# Substitutions in a helical minibinder against Chlamydia 6-phosphogluconolactonase

The site considered here on 6-phosphogluconolactonase from Chlamydia mixes nonpolar side chains, many carried on strands, with charged and polar groups on the surrounding helices and loops. A binder must cover the oily surface without stripping water from polar groups that it cannot partner. The design facing this problem is an 86-residue helical minibinder. All structures and changes in binding described here are computed predictions, not measurements.

Target sequence: MATLINFNDTNKLLLTKQPSLFIDLASKDWIASANQAIKQRGAFYVALSGGKTPLEIYKDIVINKDKLIDPSKIFLFWGDERLAPITSSESNYGQAMSILRDLNIPDEQIFRMETENPDGAKKYQELIENKIPDASFDMIMLGLGEDGHTLSLFSNTSALEEENDLVVFNSVPHLETERMTLTFPCVHKGKHVVVYVQGENKKPILKSVFFSEGREEKLYPIERVGRDRSPLFWIISPESYDIADFDNISSIYKMDIL

Starting binder sequence: MKKEEYKKLKDKIEKKADKVEKKVDKQGDDKVDPKAYRQFLSNYKLVQRMADIFEIFGDPEAALKLLKSFEKQENAQIKEIFKKKK

Predicted structure:
């Protein structure tokens, strides 16, 4: 069981009622998006996310790889990357490819963020602009931090002020690191922008974002993602939300599915 | 049969959405609630996206169930578009 919610102009929600359904629907959405892009435009350009949740999704995509119509038309990019070797457990590239290599996507269609290169952000932006029509990803996969950040777009960091460039290095002083990240201008060009929310530890930030409970900021970074022309699509696991909060809003468009 | 029933209902919903659009284009600004119309289009597009996902996965039964659910709510949404403004 799942509930589809048109929450507002910029946020569309898929509330899943079982953890297994969360992974299943996330994987189906990804595969369907790939197949649709390939049929309609001849290629699927996707920005991948790191972290525990996307890795579970990638595993299910690989299990269902017979449902992909043409993996030779899939082009892999990343949304952000840590300053770490590709063999590190912190490498978004390394972790994703440890699973996705089984899709047999051609190596020349896999575009790692070279965080070790001082010109890496400029090179990655040029790569996006040259490879992807209108610099418009078919899909951008996002995570959500407990503090409301997404990608490596943290509150009180300079990347939040970027209005033009698609890719930047962002200094994250509270983590004592620098990361390469797609920017809001880049995300706003995406055709299908999806945030995956899993874990009971995410319940407070969701209450804050959607219901202003315990709000610590005027505008969390995740709240800057959704736009009228590029709304943010949320796929949410059952332990991350309180269904009573959504049931108490009688004026919101809701539809049970599955 | 479920695939055929799904396609028939999809066509019915699309034709009704087209009819609503034509009526909105012909009406004066004081006879159409633009917020309600934008909401209707948003709901329609969202439902169509999910139905397309289920069809791609070869599950016309799930797609049909979704479209039937949308159809139950459709008339109330349309009524809000053309409700007389104050």
């Amino acid at each position: 069981m799942a509930t589809l919610i048109n929450f507002n102009d910029t946020n569309k929600l898929l509330l899943t009622k079982q953890p297994s359904l969360f992974i299943d629907l996330a994987s189906k959405d990804w595969i369907a998006s790939a197949n649709q892009a390939i049929k309609q435009r001849g290629a699927f350009y996707v920005a991948l996310s790191g972290g525990k949740t996307p890795l579970e999704i990638y595993k299910d995509i690989v299990i269902n790889k017979d449902k992909l119509i043409d993996p030779s038309k899939i082009f892999l990019f990343w949304g952000d990357e840590r300053l770490a070797p590709i063999t590190s457990s912190e490498s978004n590239y390394g972790q994703a490819m440890s699973i996705l290599r089984d899709l047999n996507i051609p190596d020349e269609q896999i575009f790692r963020m070279e965080t070790e290169n001082p010109d890496g952000a400029k090179k990655y932006q040029e790569l996006i602009e040259n490879k992807i029509p209108d610099a418009s990803f078919d899909m951008i996969m996002l995570g959500l931090g407990e503090d409301g950040h997404t990608l490596s777009l943290f509150s009180n960091t300079s990347a939040l002020e970027e209005e033009n460039d698609l890719v930047v290095f962002n200094s994250v002083p509270h983590l004592e690191t620098e990361r390469m990240t797609l920017t809001f201008p880049c995300v706003h060009k995406g055709k299908h922008v999806v945030v995956y929310v899993q874990g009971e530890n995410k319940k407070p930030i969701l209450k804050s974002v959607f219901f202003s409970e315990g709000r610590e900021e005027k505008l969390y970074p995740i709240e800057r993602v959704g736009r009228d022309r590029s709304p943010l699509f949320w796929i949410i696991s059952p332990e991350s939300y309180d269904i009573a909060d959504f049931d108490n809003i009688s004026s919101i468009y809701k539809m049970d599915i599955l | 049969m479920k695939k055929e029933e799904y396609k028939k209902l999809k066509d019915k919903i699309e034709k009704k959405a087209d009819k609503v659009e034509k009526k909105v284009d012909k009406q004066g600004d004081d006879k159409v609630d633009p917020k309600a119309y934008r909401q209707f289009l948003s709901n329609y597009k969202l439902v169509q996206r999910m139905a397309d996902i289920f069809e791609i996965f070869g599950d016309p039964e799930a797609a049909l169930k979704l479209l039937k659910s949308f159809e139950k709510q459709e008339n109330a949404q349309i009524k809000e578009i053309f409700k007389k403004k104050k």

Each variant is made from, and compared with, the working design, meaning the highest-ranked sequence up to that point.

## N43E/M50V/F54Y

On the binder's second helix, Asn43 hydrogen-bonds to target Asn6 and rests against Tyr253, while Met50 and Phe54 meet target Leu4 and Leu258, respectively. Replacing all three brings a large predicted loss.

Glu43 lacks the hydrogen bond, Val50 still reaches Leu4, and Tyr54 finds no stable partner. Binder Val47 and Phe70 also leave target Met255. The added charge and reduced bulk are plausible causes, but their effects cannot be separated.

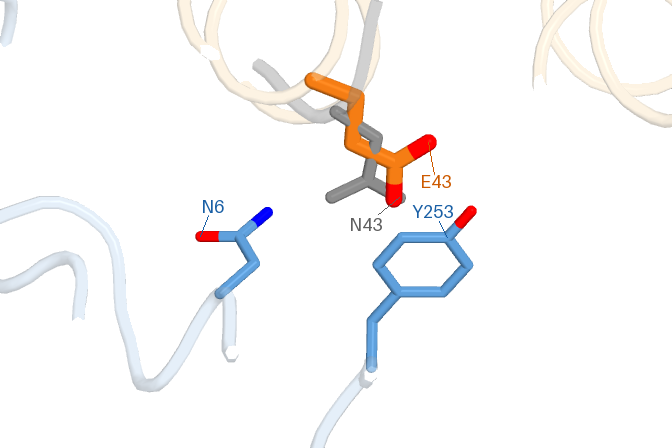
N43E beside target Asn6 and Tyr253, with the old side chain gray, the new one orange and target residues blue. Only one of the repeated predictions is pictured each time, with dashes for its possible hydrogen bonds; some don't hold up in repeat predictions, and the text doesn't count them.

## Q73E

Gln73, on the binder's third helix, contacts target Tyr253 and hydrogen-bonds to the backbone of Lys254. With glutamate here, the ranking is essentially unchanged and the starting design stays.

Glu73 only grazes Tyr253, and the salt bridge from binder Arg38 to target Asp9 disappears, suggesting that neither polar link is decisive.

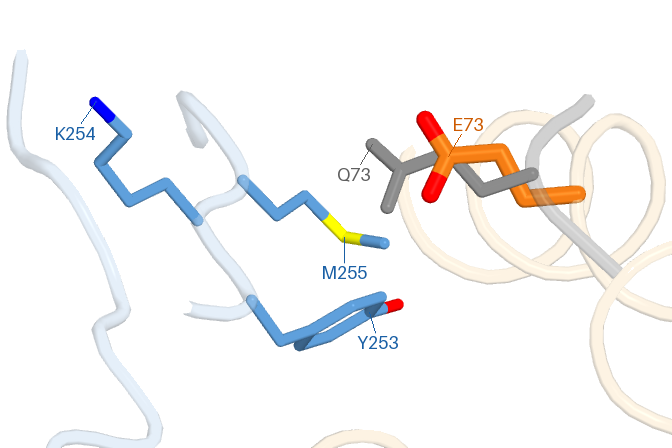
Q73E with target Tyr253, Lys254 and Met255.

## N43R/R49F

Binder Asn43 changes together with Arg49, a second-helix residue that forms a salt bridge with target Asp29 and hydrogen bonds with Ser33 and His192. The modelled interface deteriorates sharply.

Neither new side chain can be placed reliably, so contacts offer no explanation.

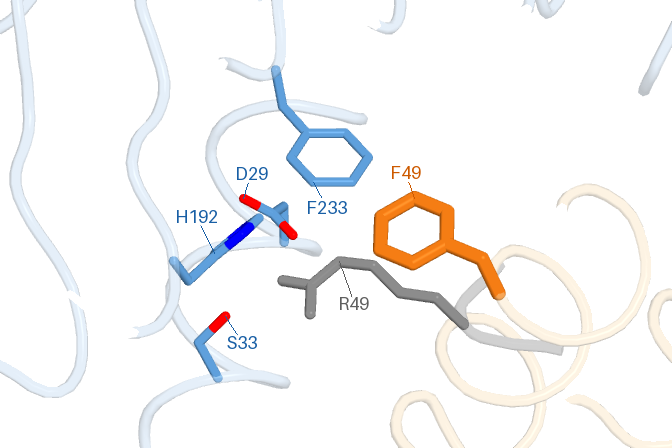
R49F with target Asp29, Ser33, His192 and Phe233.

## Q39M

Gln39, early in the binder's second helix, only brushes target Asn6 and Tyr253. The methionine variant ranks higher and becomes the working design.

Met39 lies against target Asn6, Asn8, Asp9 and Tyr253 and makes a backbone hydrogen bond to Asn6. Binder Arg38 gains contact with target Asp9 and Asp228, although binder Asn43 loses its hydrogen bond. A flexible, nonpolar side chain probably fills this space better than an amide that prefers water.

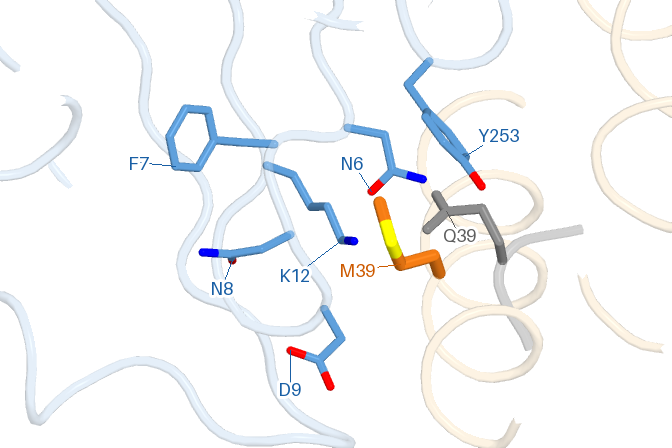
Q39M among target Asn6, Asn8, Asp9 and Tyr253.

## K35G/N43D

On the binder's second helix, Lys35 skims target Asp9, and Asn43 now leans on target Asn6. Substituting glycine and aspartate gives a predicted loss, and the pair is dropped.

Asp43 hydrogen-bonds to Asn6 and meets target Tyr253, but Gly35 makes no lasting contact and Met39 loses its backbone bond. Glycine may loosen the helix, or a carboxylate may be costly to bury.

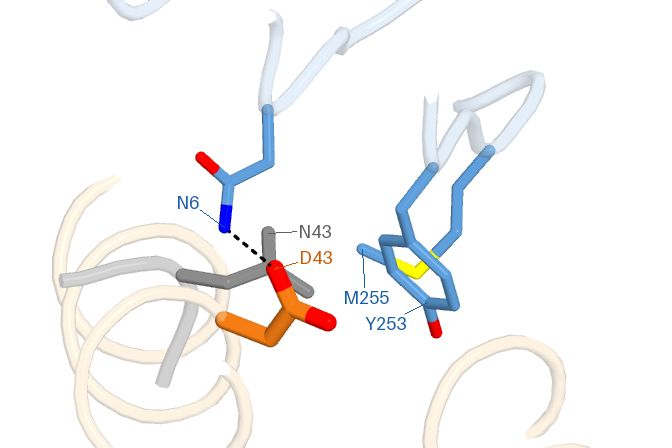
N43D with target Asn6, Tyr253 and Met255.

## N43Q/F54H

This variant lengthens binder Asn43, beside target Asn6, and replaces Phe54, which touches target Ile257 and Leu258. It ranks about level with the working design, which is retained.

Gln43 hydrogen-bonds to Asn6, while His54 keeps only Leu258, and binder Leu66 and Ser69 leave target Met255. The added bond may offset thinner packing.

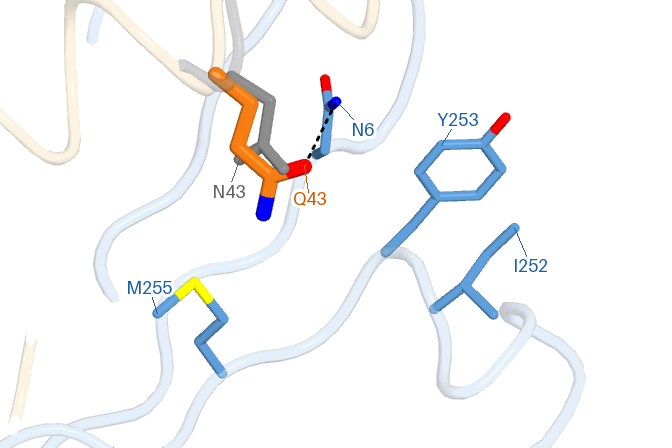
N43Q with target Asn6, Ile252, Tyr253 and Met255.

## R49N/E80D

Binder Arg49 engages target Asp29, Ser33 and His192, whereas Glu80, on the third helix, scarcely reaches target Ile252 and Tyr253. When both are shortened, the variant ranks lower.

Asn49 has no persistent target contact, and Asp80 remains peripheral. Lost reach at position 49 is the likelier cause, though it is not tested alone.

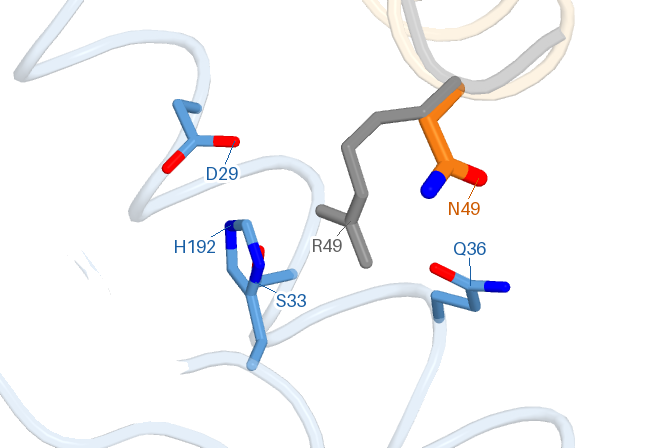
R49N with target Asp29, Ser33, Gln36 and His192.

## F57R/Q73K

Phe57, late in the binder's second helix, sits against target Lys28, Ile31 and Lys67. Binder Gln73 now bonds to the target backbone at Ser251 and Lys254 and touches Ile252 and Met255. With both made basic, the modelled interface improves, and the pair is carried forward.

Arg57 stays against Lys28 and forms a salt bridge with target Asp24, while Lys73 makes only glancing contacts. Binder Ser42 and Asn43 regain hydrogen bonds to target Asn6. The new charge pair may account for the gain, but neither substitution is isolated.

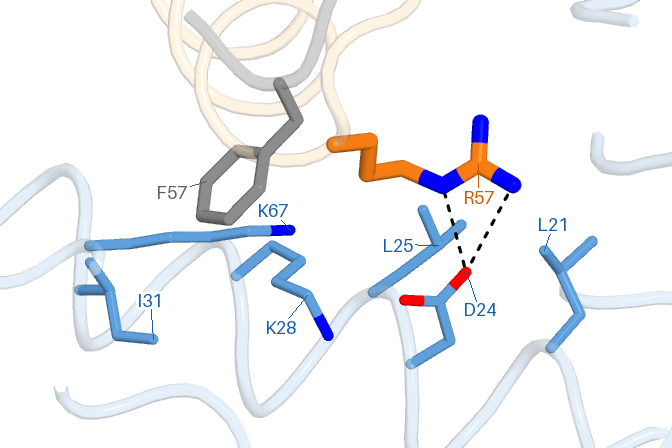
F57R with target Asp24, Lys28, Ile31 and Lys67.

## R38M

Arg38, on the binder's second helix, is at this stage only loosely in touch with target Asp9. Methionine produces no appreciable predicted change and is not adopted.

Met38 merely brushes target Arg229, so this position probably contributes little.

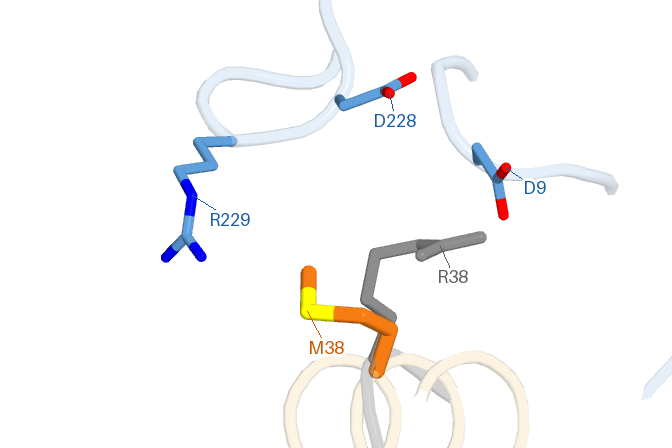
R38M near target Asp9, Asp228 and Arg229.

## N43T/R49M/F54L

In the working design, Asn43 contacts target Asn6 and Tyr253, Arg49 holds its polar network around target Asp29, and Phe54 meets target Ile257. The triple substitution yields a predicted gain and becomes the working design.

Thr43 preserves the hydrogen bond to Asn6, and Leu54 the contact with Ile257. Met49 gives up the polar network but, like arginine, lies along target His192 and Phe233. Binder Met39 settles back against target Asn6 and Asn8, so the three changes may jointly seat the helix better.

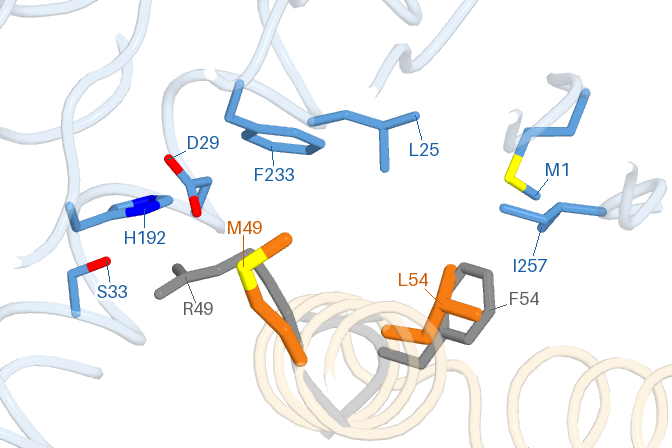
R49M and F54L with target Asp29, His192, Phe233 and Ile257.

## M49R/I56V

Binder Met49, against target His192 and Phe233, reverts to arginine. Valine replaces second-helix Ile56, which touches target Lys28, Ile31 and Ala32 and makes a backbone bond to Lys67. The ranking holds steady, leaving the working design in place.

Arg49 restores the salt bridge with target Asp29, and Val56 keeps isoleucine's partners. Unless the two changes cancel, the bridge apparently adds little, perhaps because forming it costs both charges some of their water.

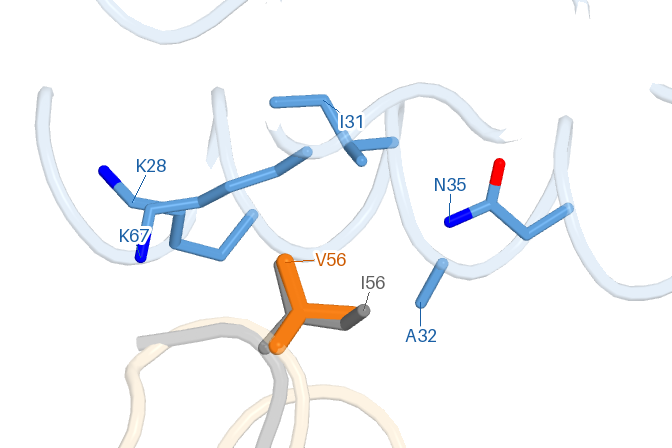
I56V with target Lys28, Ile31, Ala32 and Lys67.

## E21V/F70Y/E80L

Glu21, on the binder's first helix, has no regular target partner. On its third helix, Phe70 rests on target Met255 and Glu80 grazes target Ile252. The modelled interface is about as good after these substitutions as before, and none is kept.

Tyr70 retains Met255, while Val21 stays off the target and Leu80 remains marginal. Nonpolar groups presumably earn little where they are not buried.

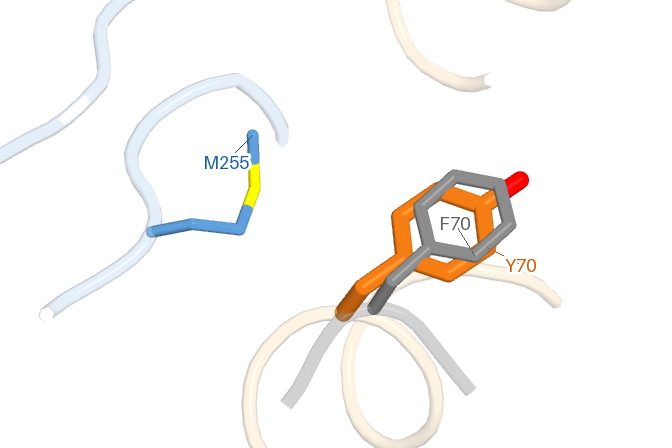
F70Y beside target Met255.

## I53F/A76S

Ile53, on the binder's second helix, fits against target Lys28 and Asp29, and third-helix Ala76 lightly touches target Ile252. This variant ranks far lower.

Phe53 adds target Ala32 and Ser76 closes on Ile252, but binder Met49, Met50 and Ile56 lose target His192, Leu25 and Lys28, respectively. The ring may wedge its neighbours away, although a contribution from serine cannot be excluded.

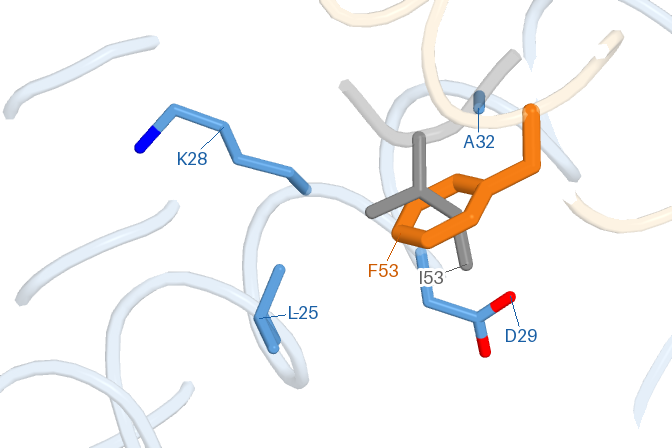
I53F with target Leu25, Lys28, Asp29 and Ala32.

## T43V/M50F/K65R

Binder Thr43 hydrogen-bonds to target Asn6, Met50 nestles among target Leu4, Leu14, Leu25 and Ile257, and third-helix Lys65 skims target Leu258. A large predicted loss follows their replacement.

Val43 touches Asn6 but lacks a hydroxyl to bond with it, Phe50 no longer meets Leu25, and Arg65 has no stable contact. The missing bond, a rigid ring in place of an adaptable chain, or both could be responsible.

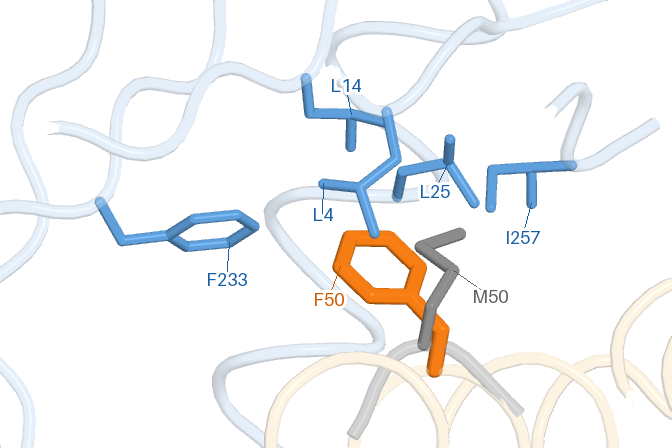
M50F among target Leu4, Leu14, Leu25, Phe233 and Ile257.

## Q39M/N43T/R49M/F54L/F57R/Q73K

The best design overall carries these six substitutions and ranks far above the start, with a confidently predicted interface.

Final binder sequence: MKKEEYKKLKDKIEKKADKVEKKVDKQGDDKVDPKAYRMFLSTYKLVQMMADILEIRGDPEAALKLLKSFEKKENAQIKEIFKKKK

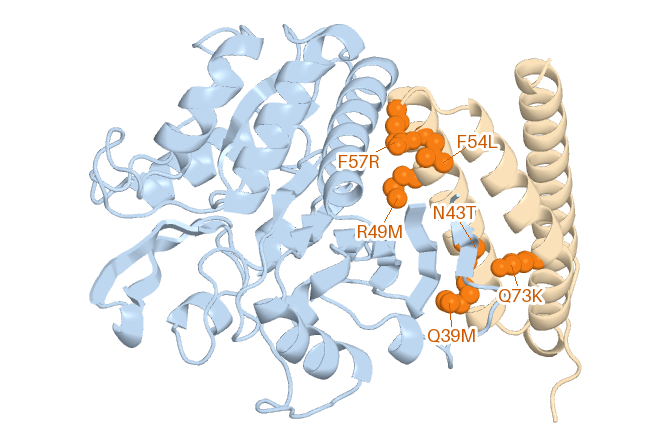
The whole final complex, with the target pale blue, the binder pale orange and side chains that differ from the start as orange spheres.

The predictions favor an interface carried by the binder's second helix, with nonaromatic hydrophobic residues at its centre. Leu46 and Met50 cover the patch around target Leu4, Leu54 meets target Ile257, and Ile53 and Ile56 lie along the target helix bearing Lys28. Binder position 49 appears to need length, whether from methionine or arginine.

Toward one end, the models favor methionine at 39, the only gain traced to a single substitution, and a neutral hydrogen-bonding side chain at 43 facing target Asn6. At the other, the preferred design pairs Arg57 with target Asp24. The third helix adds Leu66 and Phe70 against target Met255, while Lys73 and Gln77 bond to the nearby target backbone in the final model.

The predictions disfavor variants with a charged residue or valine at 43, asparagine or phenylalanine at 49, valine or phenylalanine at 50, or phenylalanine at 53. Each of these comes with other substitutions, so the individual warnings remain inferences.